The target was a DUF423-domain-containing protein from Mortierellaceae.

Target sequence: MMSSSFFLRAAALVGGMGVMSAAYGAHGLSKRVNGDEGKVKSWNTAANIQMIQAVALLAISQSPALMAKASGRYGASLILLGTTLFSGSIYGLILDQEKTIARALKLGPMTPLGGLTLICGWFALAL

Starting binder: DIYIIIFFLKARLKYLKYELKFLYFTRKLAAGLGLPVAYENIKQQIKDTKEEIKETKKKLKEAEKLA

All structures and effects of sequence changes described here were inferred from computational predictions, not measured.

## Round 1

The F22->M/L23->F change was predicted to be neutral for binding. On the binder's first helix, F22 had rested against target P109 and L113, whereas M22 reached only P109. F23 settled against that same proline, which L23 had only grazed, so loss and gain may have cancelled. The starting binder remained the parent sequence.

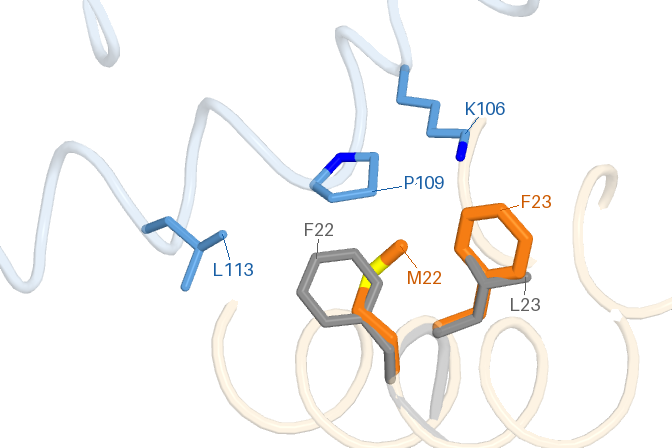
F22->M/L23->F near target K106, P109 and L113, with old side chains gray, new ones orange and target residues blue. In every panel, a dashed line is a polar contact in that particular model; the text counts only contacts that most of the models share.

## Round 2

Consider L33->A/L35->I/A38->Y/Q45->N. Relative to the parent sequence, predicted affinity was lowered, and the binder shifted position. Binder A33 and A30 lost target P112. In the binder's loop, L35 had lain against target F86, T111 and P112, but I35 met S42 and F86 instead. On the second helix, Y38 added target P112 and N45 met R103, apparently without compensating for the loosened first helix.

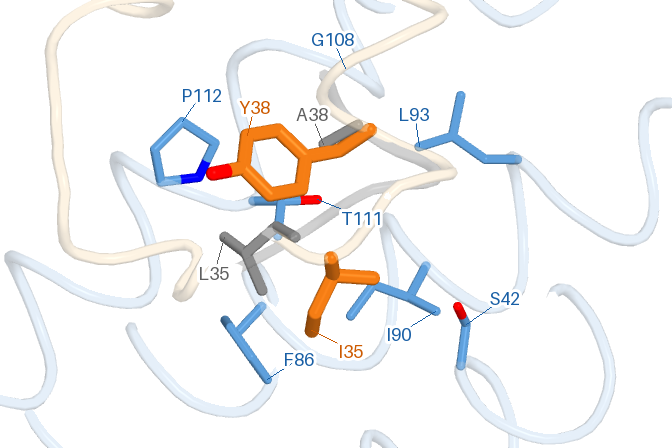
A38->Y and L35->I among target S42, F86, G108, T111 and P112.

## Round 3

With Y15->Q/T26->V/L33->A/A38->I, the modelled association seemed to deteriorate sharply, and the binder could not be placed reliably. Binder Y15 had made no lasting contact, but T26 had touched target P109 and L113, L33 had touched P112, and A38 had sat against G108 and T111. A branched isoleucine may fit poorly so near the target's backbone, though no swap could be blamed individually.

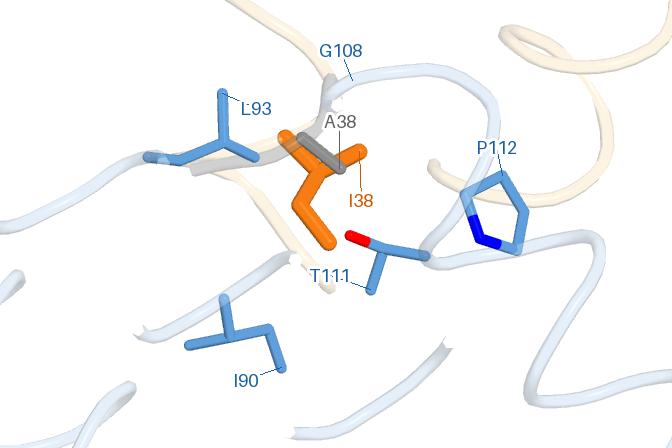
A38->I, laid onto the parent's pose, near target G108, T111 and P112.

## Round 4

So, the T26->N/L35->M variant versus the parent sequence: the variant was predicted to bind far more weakly, with no dependable binding position. Binder T26 and L35 had both faced largely nonpolar target surface, around P109 and F86 respectively. Asparagine is more polar than threonine and methionine more flexible than leucine, so either could have spoiled the fit.

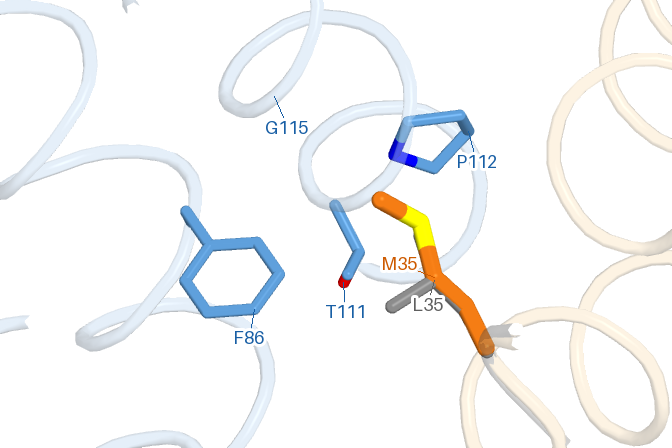
L35->M beside target F86, T111 and P112.

## Round 5

Against the parent sequence, L29->R/L33->I likely lost on binding by a wide margin in the prediction. Both binder leucines had covered target P112. R29 only brushed it, I33 made no lasting contact, and the binder's A30 lost the proline too. This suggested that the first helix relied on well-shaped nonpolar cover over that ring.

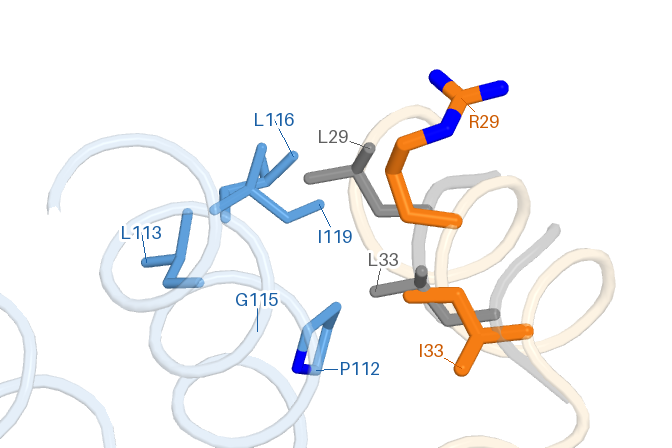
L29->R/L33->I near target P112, L113 and L116.

## Round 6

Here E19->D/L29->F/I42->V/D48->E was examined. Predicted binding was greatly diminished, and the binder's placement became uncertain. In the parent sequence, E19 had formed a salt bridge with target K106, L29 had touched P112, I42 had lain on G108 and P109, and D48 had skimmed R103. A shorter valine or bulkier phenylalanine might have upset the packing, but the cause was unresolved.

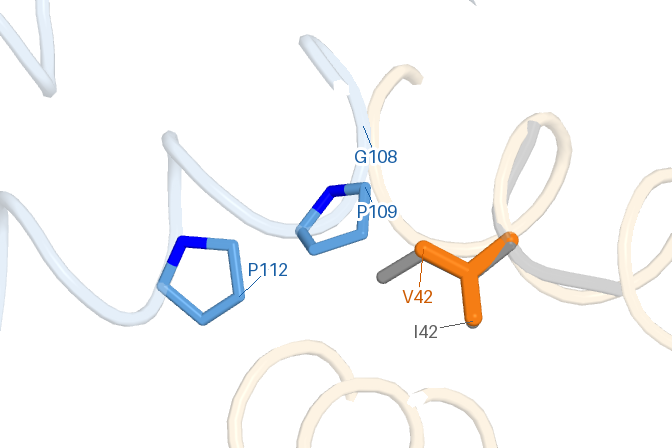
I42->V beside target G108, P109 and P112.

## Round 7

The L29->Y/A30->I/L33->V/I42->V change was predicted to hurt binding severely, leaving no credible arrangement of the complex. It replaced the binder's cluster around target P112 and shortened the side chain over target G108 and P109. The new residues were still mostly nonpolar, which suggested that shape mattered as well as hydrophobicity.

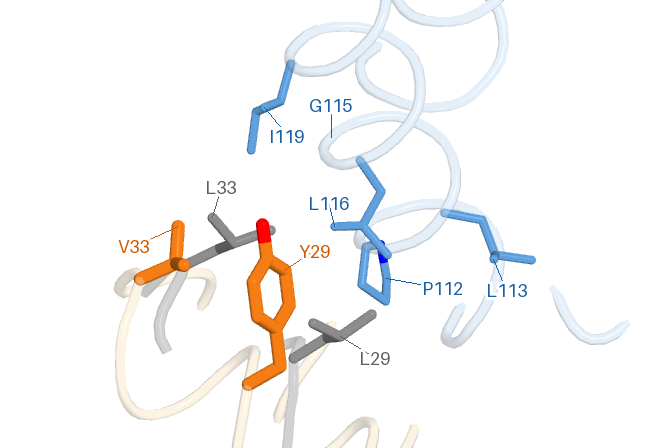
L29->Y and L33->V near target P112, L113 and L116.

## Round 8

Consider F22->E/A30->G/Q45->D. Computed affinity was lowered relative to the parent sequence. Binder E22 gave up the phenylalanine's contacts with target P109 and L113 and merely grazed K106, while G30 almost lost P112. D45 came against target R103, and E19 gained a salt bridge to that arginine. The lost nonpolar contacts may have outweighed these gains.

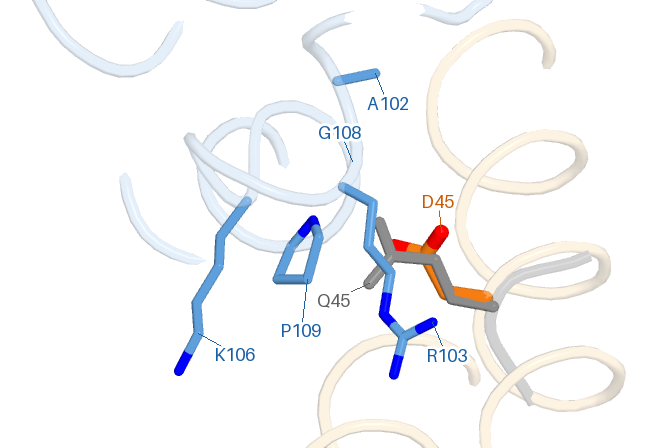
Q45->D near target R103, K106 and P109.

## Round 9

With Y15->W/F22->M/A30->S/Q45->K, the predicted association seemed to deteriorate badly, and no reliable pose emerged. Binder M22 had been tolerated alongside F23 in round 1, and Y15 had lacked stable contacts. Likelier suspects were S30, a polar group where alanine had touched target P112, and K45, a positive charge where glutamine had skimmed target K106.

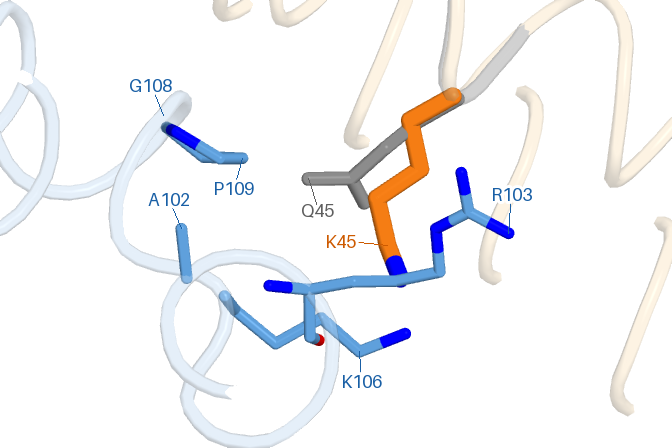
Q45->K, laid onto the parent's pose, near target R103 and K106.

## Round 10

So, A30->I/L35->A/A38->K/D48->L versus the parent sequence: the variant was expected to bind much more weakly, and could not be positioned with confidence. The binder's small alanines against target P112 and G108 both grew, while the loop leucine that had reached target F86 shrank. Crowding and a cavity were both plausible, as was the loss of an acid near target R103.

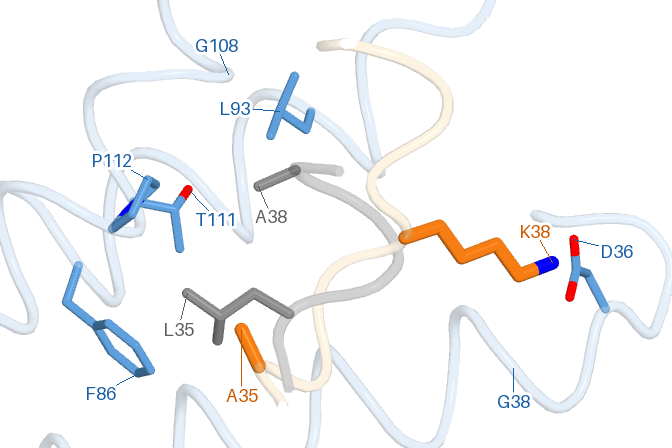
A38->K and L35->A, laid onto the parent's pose, near target F86, G108, T111 and P112.

## Round 11

Against the parent sequence, Y15->Q/E19->M/F22->L/D48->S likely lost on predicted binding. The binder moved: M19, unable to keep the salt bridge to target K106, lay against target S42, T45, F86 and I90, and L22 met target I49, F86, L118 and I119. Binder L33 left target P112, and A38 left G108. A polar residue at binder position 19 may have helped hold the original placement.

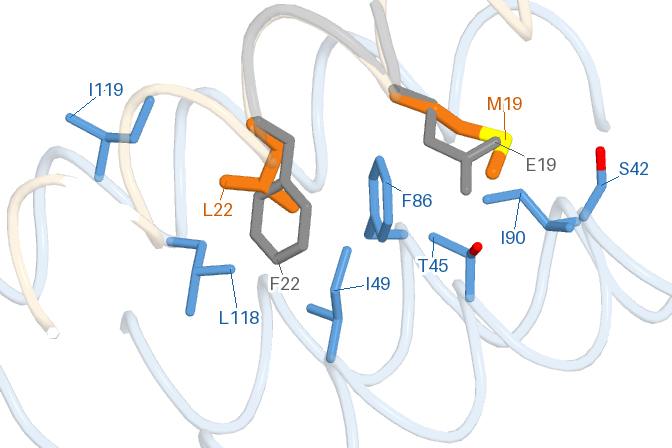
F22->L and E19->M, with the old binder laid onto the new pose, near target T45, I49, F86 and I90.

## Round 12

Here L33->R/V37->H/I42->Q was examined. Modelled binding was strongly diminished, with no trustworthy placement. Binder L33 had touched target P112, V37 had touched L93 and I94, and I42 had covered G108 and P109. Making all of them polar at once probably removed too much hydrophobic contact.

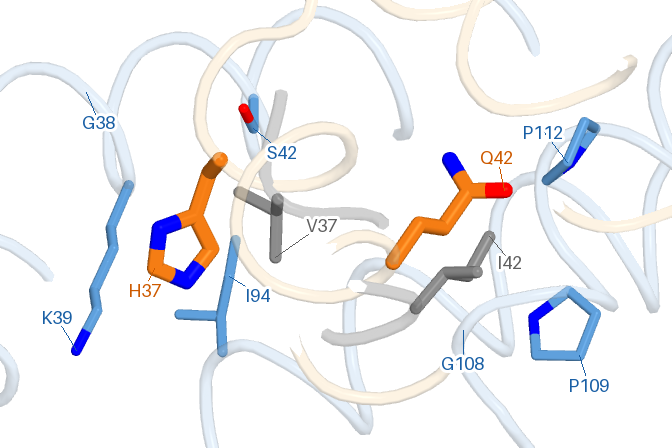
V37->H and I42->Q near target I94, G108 and P109.

## Round 13

The A30->K/L35->Y/A38->Y change was predicted to hurt binding heavily, and the binder had no well-defined position. Each swap enlarged a binder residue that had already been in contact with target T111 or P112. Crowding around the binder's loop was a reasonable inference, although Y38 had been accommodated in the shifted pose of round 2.

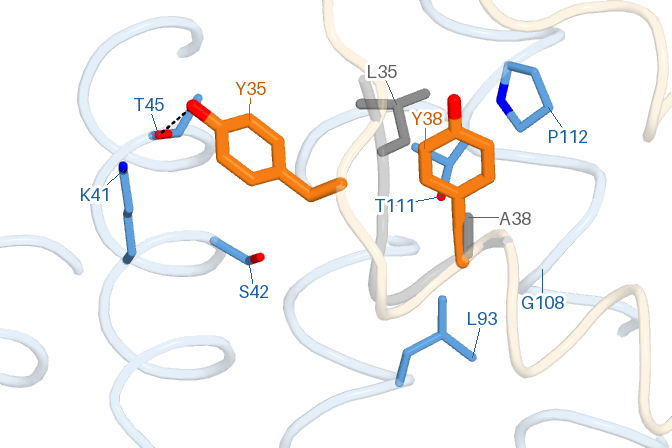
A38->Y and L35->Y near target S42, L93, T111 and P112.

## Round 14

Consider L23->D/L29->I/L33->M/Q45->D. Predicted affinity was raised, and this variant became the parent sequence. Binder L23 and Q45 had only skimmed the target, but D23 and D45 each formed a salt bridge with target K106. Target R103 touched D45, paired with binder E19 and hydrogen-bonded to binder T49.

Meanwhile, binder I29 kept target P112 and added L116, and M33 traded P112 for G115 and L116. Charge pairing and broader nonpolar cover could both have contributed. D45 had also appeared in round 8, so it did not guarantee a gain.

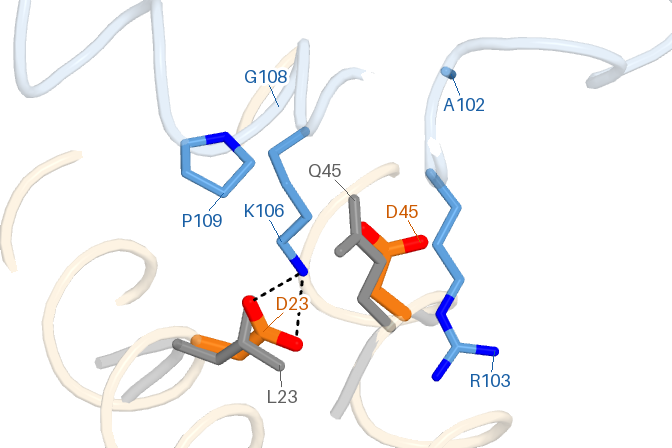
Q45->D and L23->D near target R103, K106 and P109.

## Round 15

With A30->G/I42->A, the computed association seemed to deteriorate drastically, and the new parent's pose was no longer reliably found. Both swaps removed carbon from binder side chains facing the target's prolines, A30 at P112 and I42 at G108 and P109. The added acids apparently could not make up for this, and glycine may also have loosened the helix.

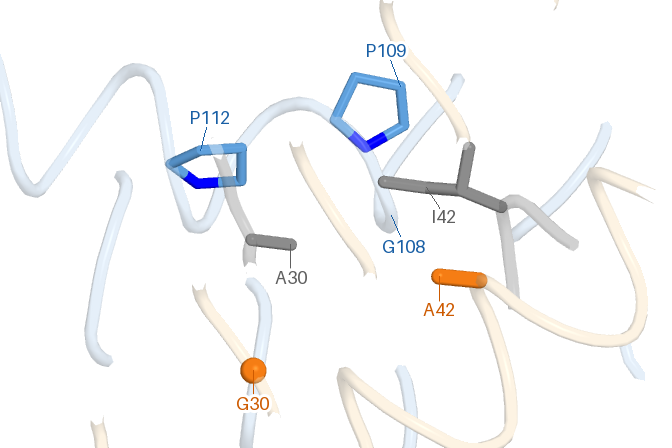
I42->A and A30->G beside target G108, P109 and P112.

## Round 16

So, E19->Q/V37->L/I42->M/D48->Y versus the parent sequence: the variant was predicted to bind far more weakly. Binder M42 kept target G108 and P109, while L37 kept I94 but exchanged L93 for target K39 and S42. Neutral Q19 lost the salt bridges to target R103 and K106. Binder Y48 lay against R103, which lost its contacts with binder D45 and T49. Disruption of this polar network seemed the likeliest explanation.

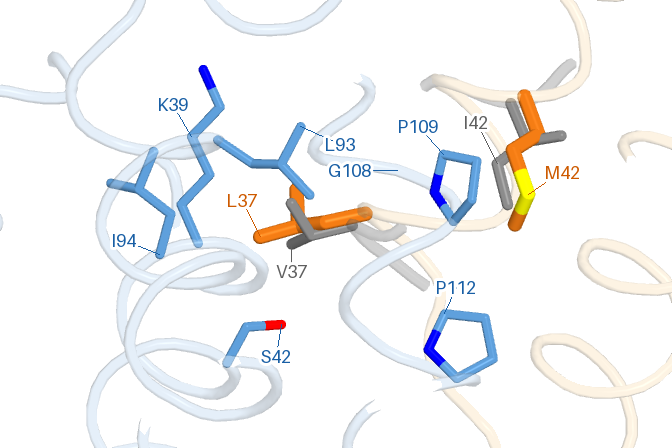
V37->L and I42->M near target K39, S42, I94, G108 and P109.

## Round 17

Against the parent sequence, E19->D/K28->P likely tied on predicted binding, and was not kept. The shorter binder D19 retained the salt bridge to target K106 but lost R103, which paired with binder D45 instead, perhaps evening things out. Neither lysine nor proline at binder position 28 made lasting contact with the target.

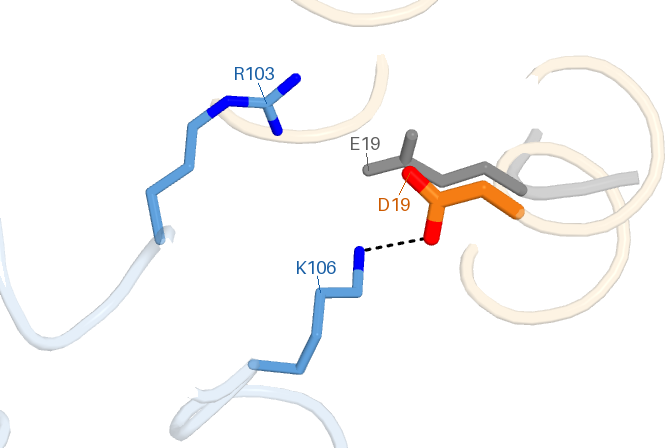
E19->D beside target R103 and K106.

## Round 18

Here E19->S/F22->L was examined. Predicted binding was enhanced, and both swaps entered the parent sequence. Binder S19 replaced the glutamate's salt bridges with a hydrogen bond to target K106, and D45 took up the pairing with R103. L22 kept target P109 but not K106 or L113, while binder T26 gained P112 and A38 lost G108. Smaller side chains may have let the first helix seat better, though the contacts did not clearly explain the gain.

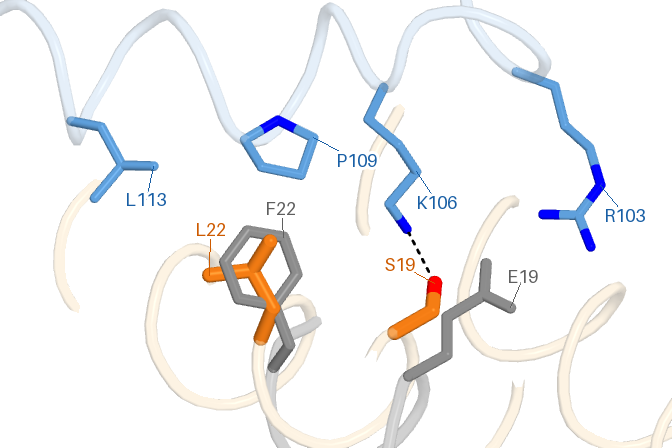
F22->L and E19->S near target R103, K106, P109 and L113.

## Round 19

The F8->Y/K28->P/V37->E change was predicted to help binding, and was carried forward. Binder positions 8 and 28 made no lasting target contact before or after. E37 kept the valine's contacts with target L93 and I94 and added S42, and binder A38 regained target G108. Glutamate's carbon stem may have preserved the packing, but indirect effects of the other swaps could not be excluded.

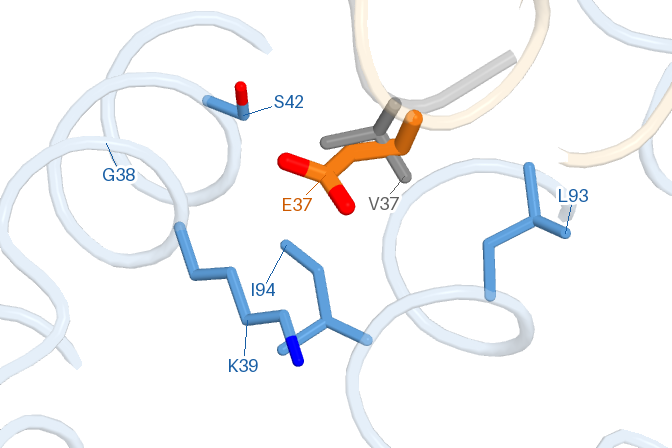
V37->E among target K39, S42, L93 and I94.

## The final design

The round 19 variant was the best overall, with far better predicted binding than the start and a confidently modelled interface.

Final binder: DIYIIIFYLKARLKYLKYSLKLDYFTRPIAAGMGLPEAYENIKQDIKDTKEEIKETKKKLKEAEKLA

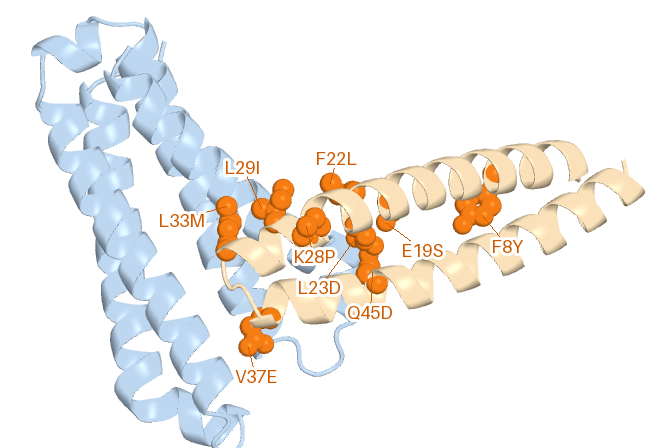
The whole final complex, with the target pale blue, the binder pale orange and side chains that differ from the start as orange spheres.

## What this target wanted

Every round combined swaps, so preferences at single positions remained inferences. The predictions favored close, largely nonpolar cover over the target from G108 to L116. Binder L22, T26 and I42 covered P109, while T26, I29, A30 and L35 surrounded P112. I29 and the long, unbranched M33 reached target L116, and L35 also reached F86. The small A38 sat against target G108 and T111, and N41, never varied, hydrogen-bonded to the G108 backbone.

At target R103 and K106, the predictions favored acidic and polar partners. Binder D23 paired with K106, D45 with both, and E52 with R103, supported by hydrogen bonds from S19 and T49. Binder position 19 did not need a charge, and position 22 did not need a ring. Position 37 accepted valine or glutamate against target L93 and I94.

The predictions argued against disturbing binder T26, A30, L35, A38 or I42, since every variant that altered one fared worse. Also disfavored, always in combination with other swaps, were arginine or aromatics at binder position 29, short or beta-branched residues or arginine at 33, glutamate at 22, and lysine at 45 facing the target's positive patch.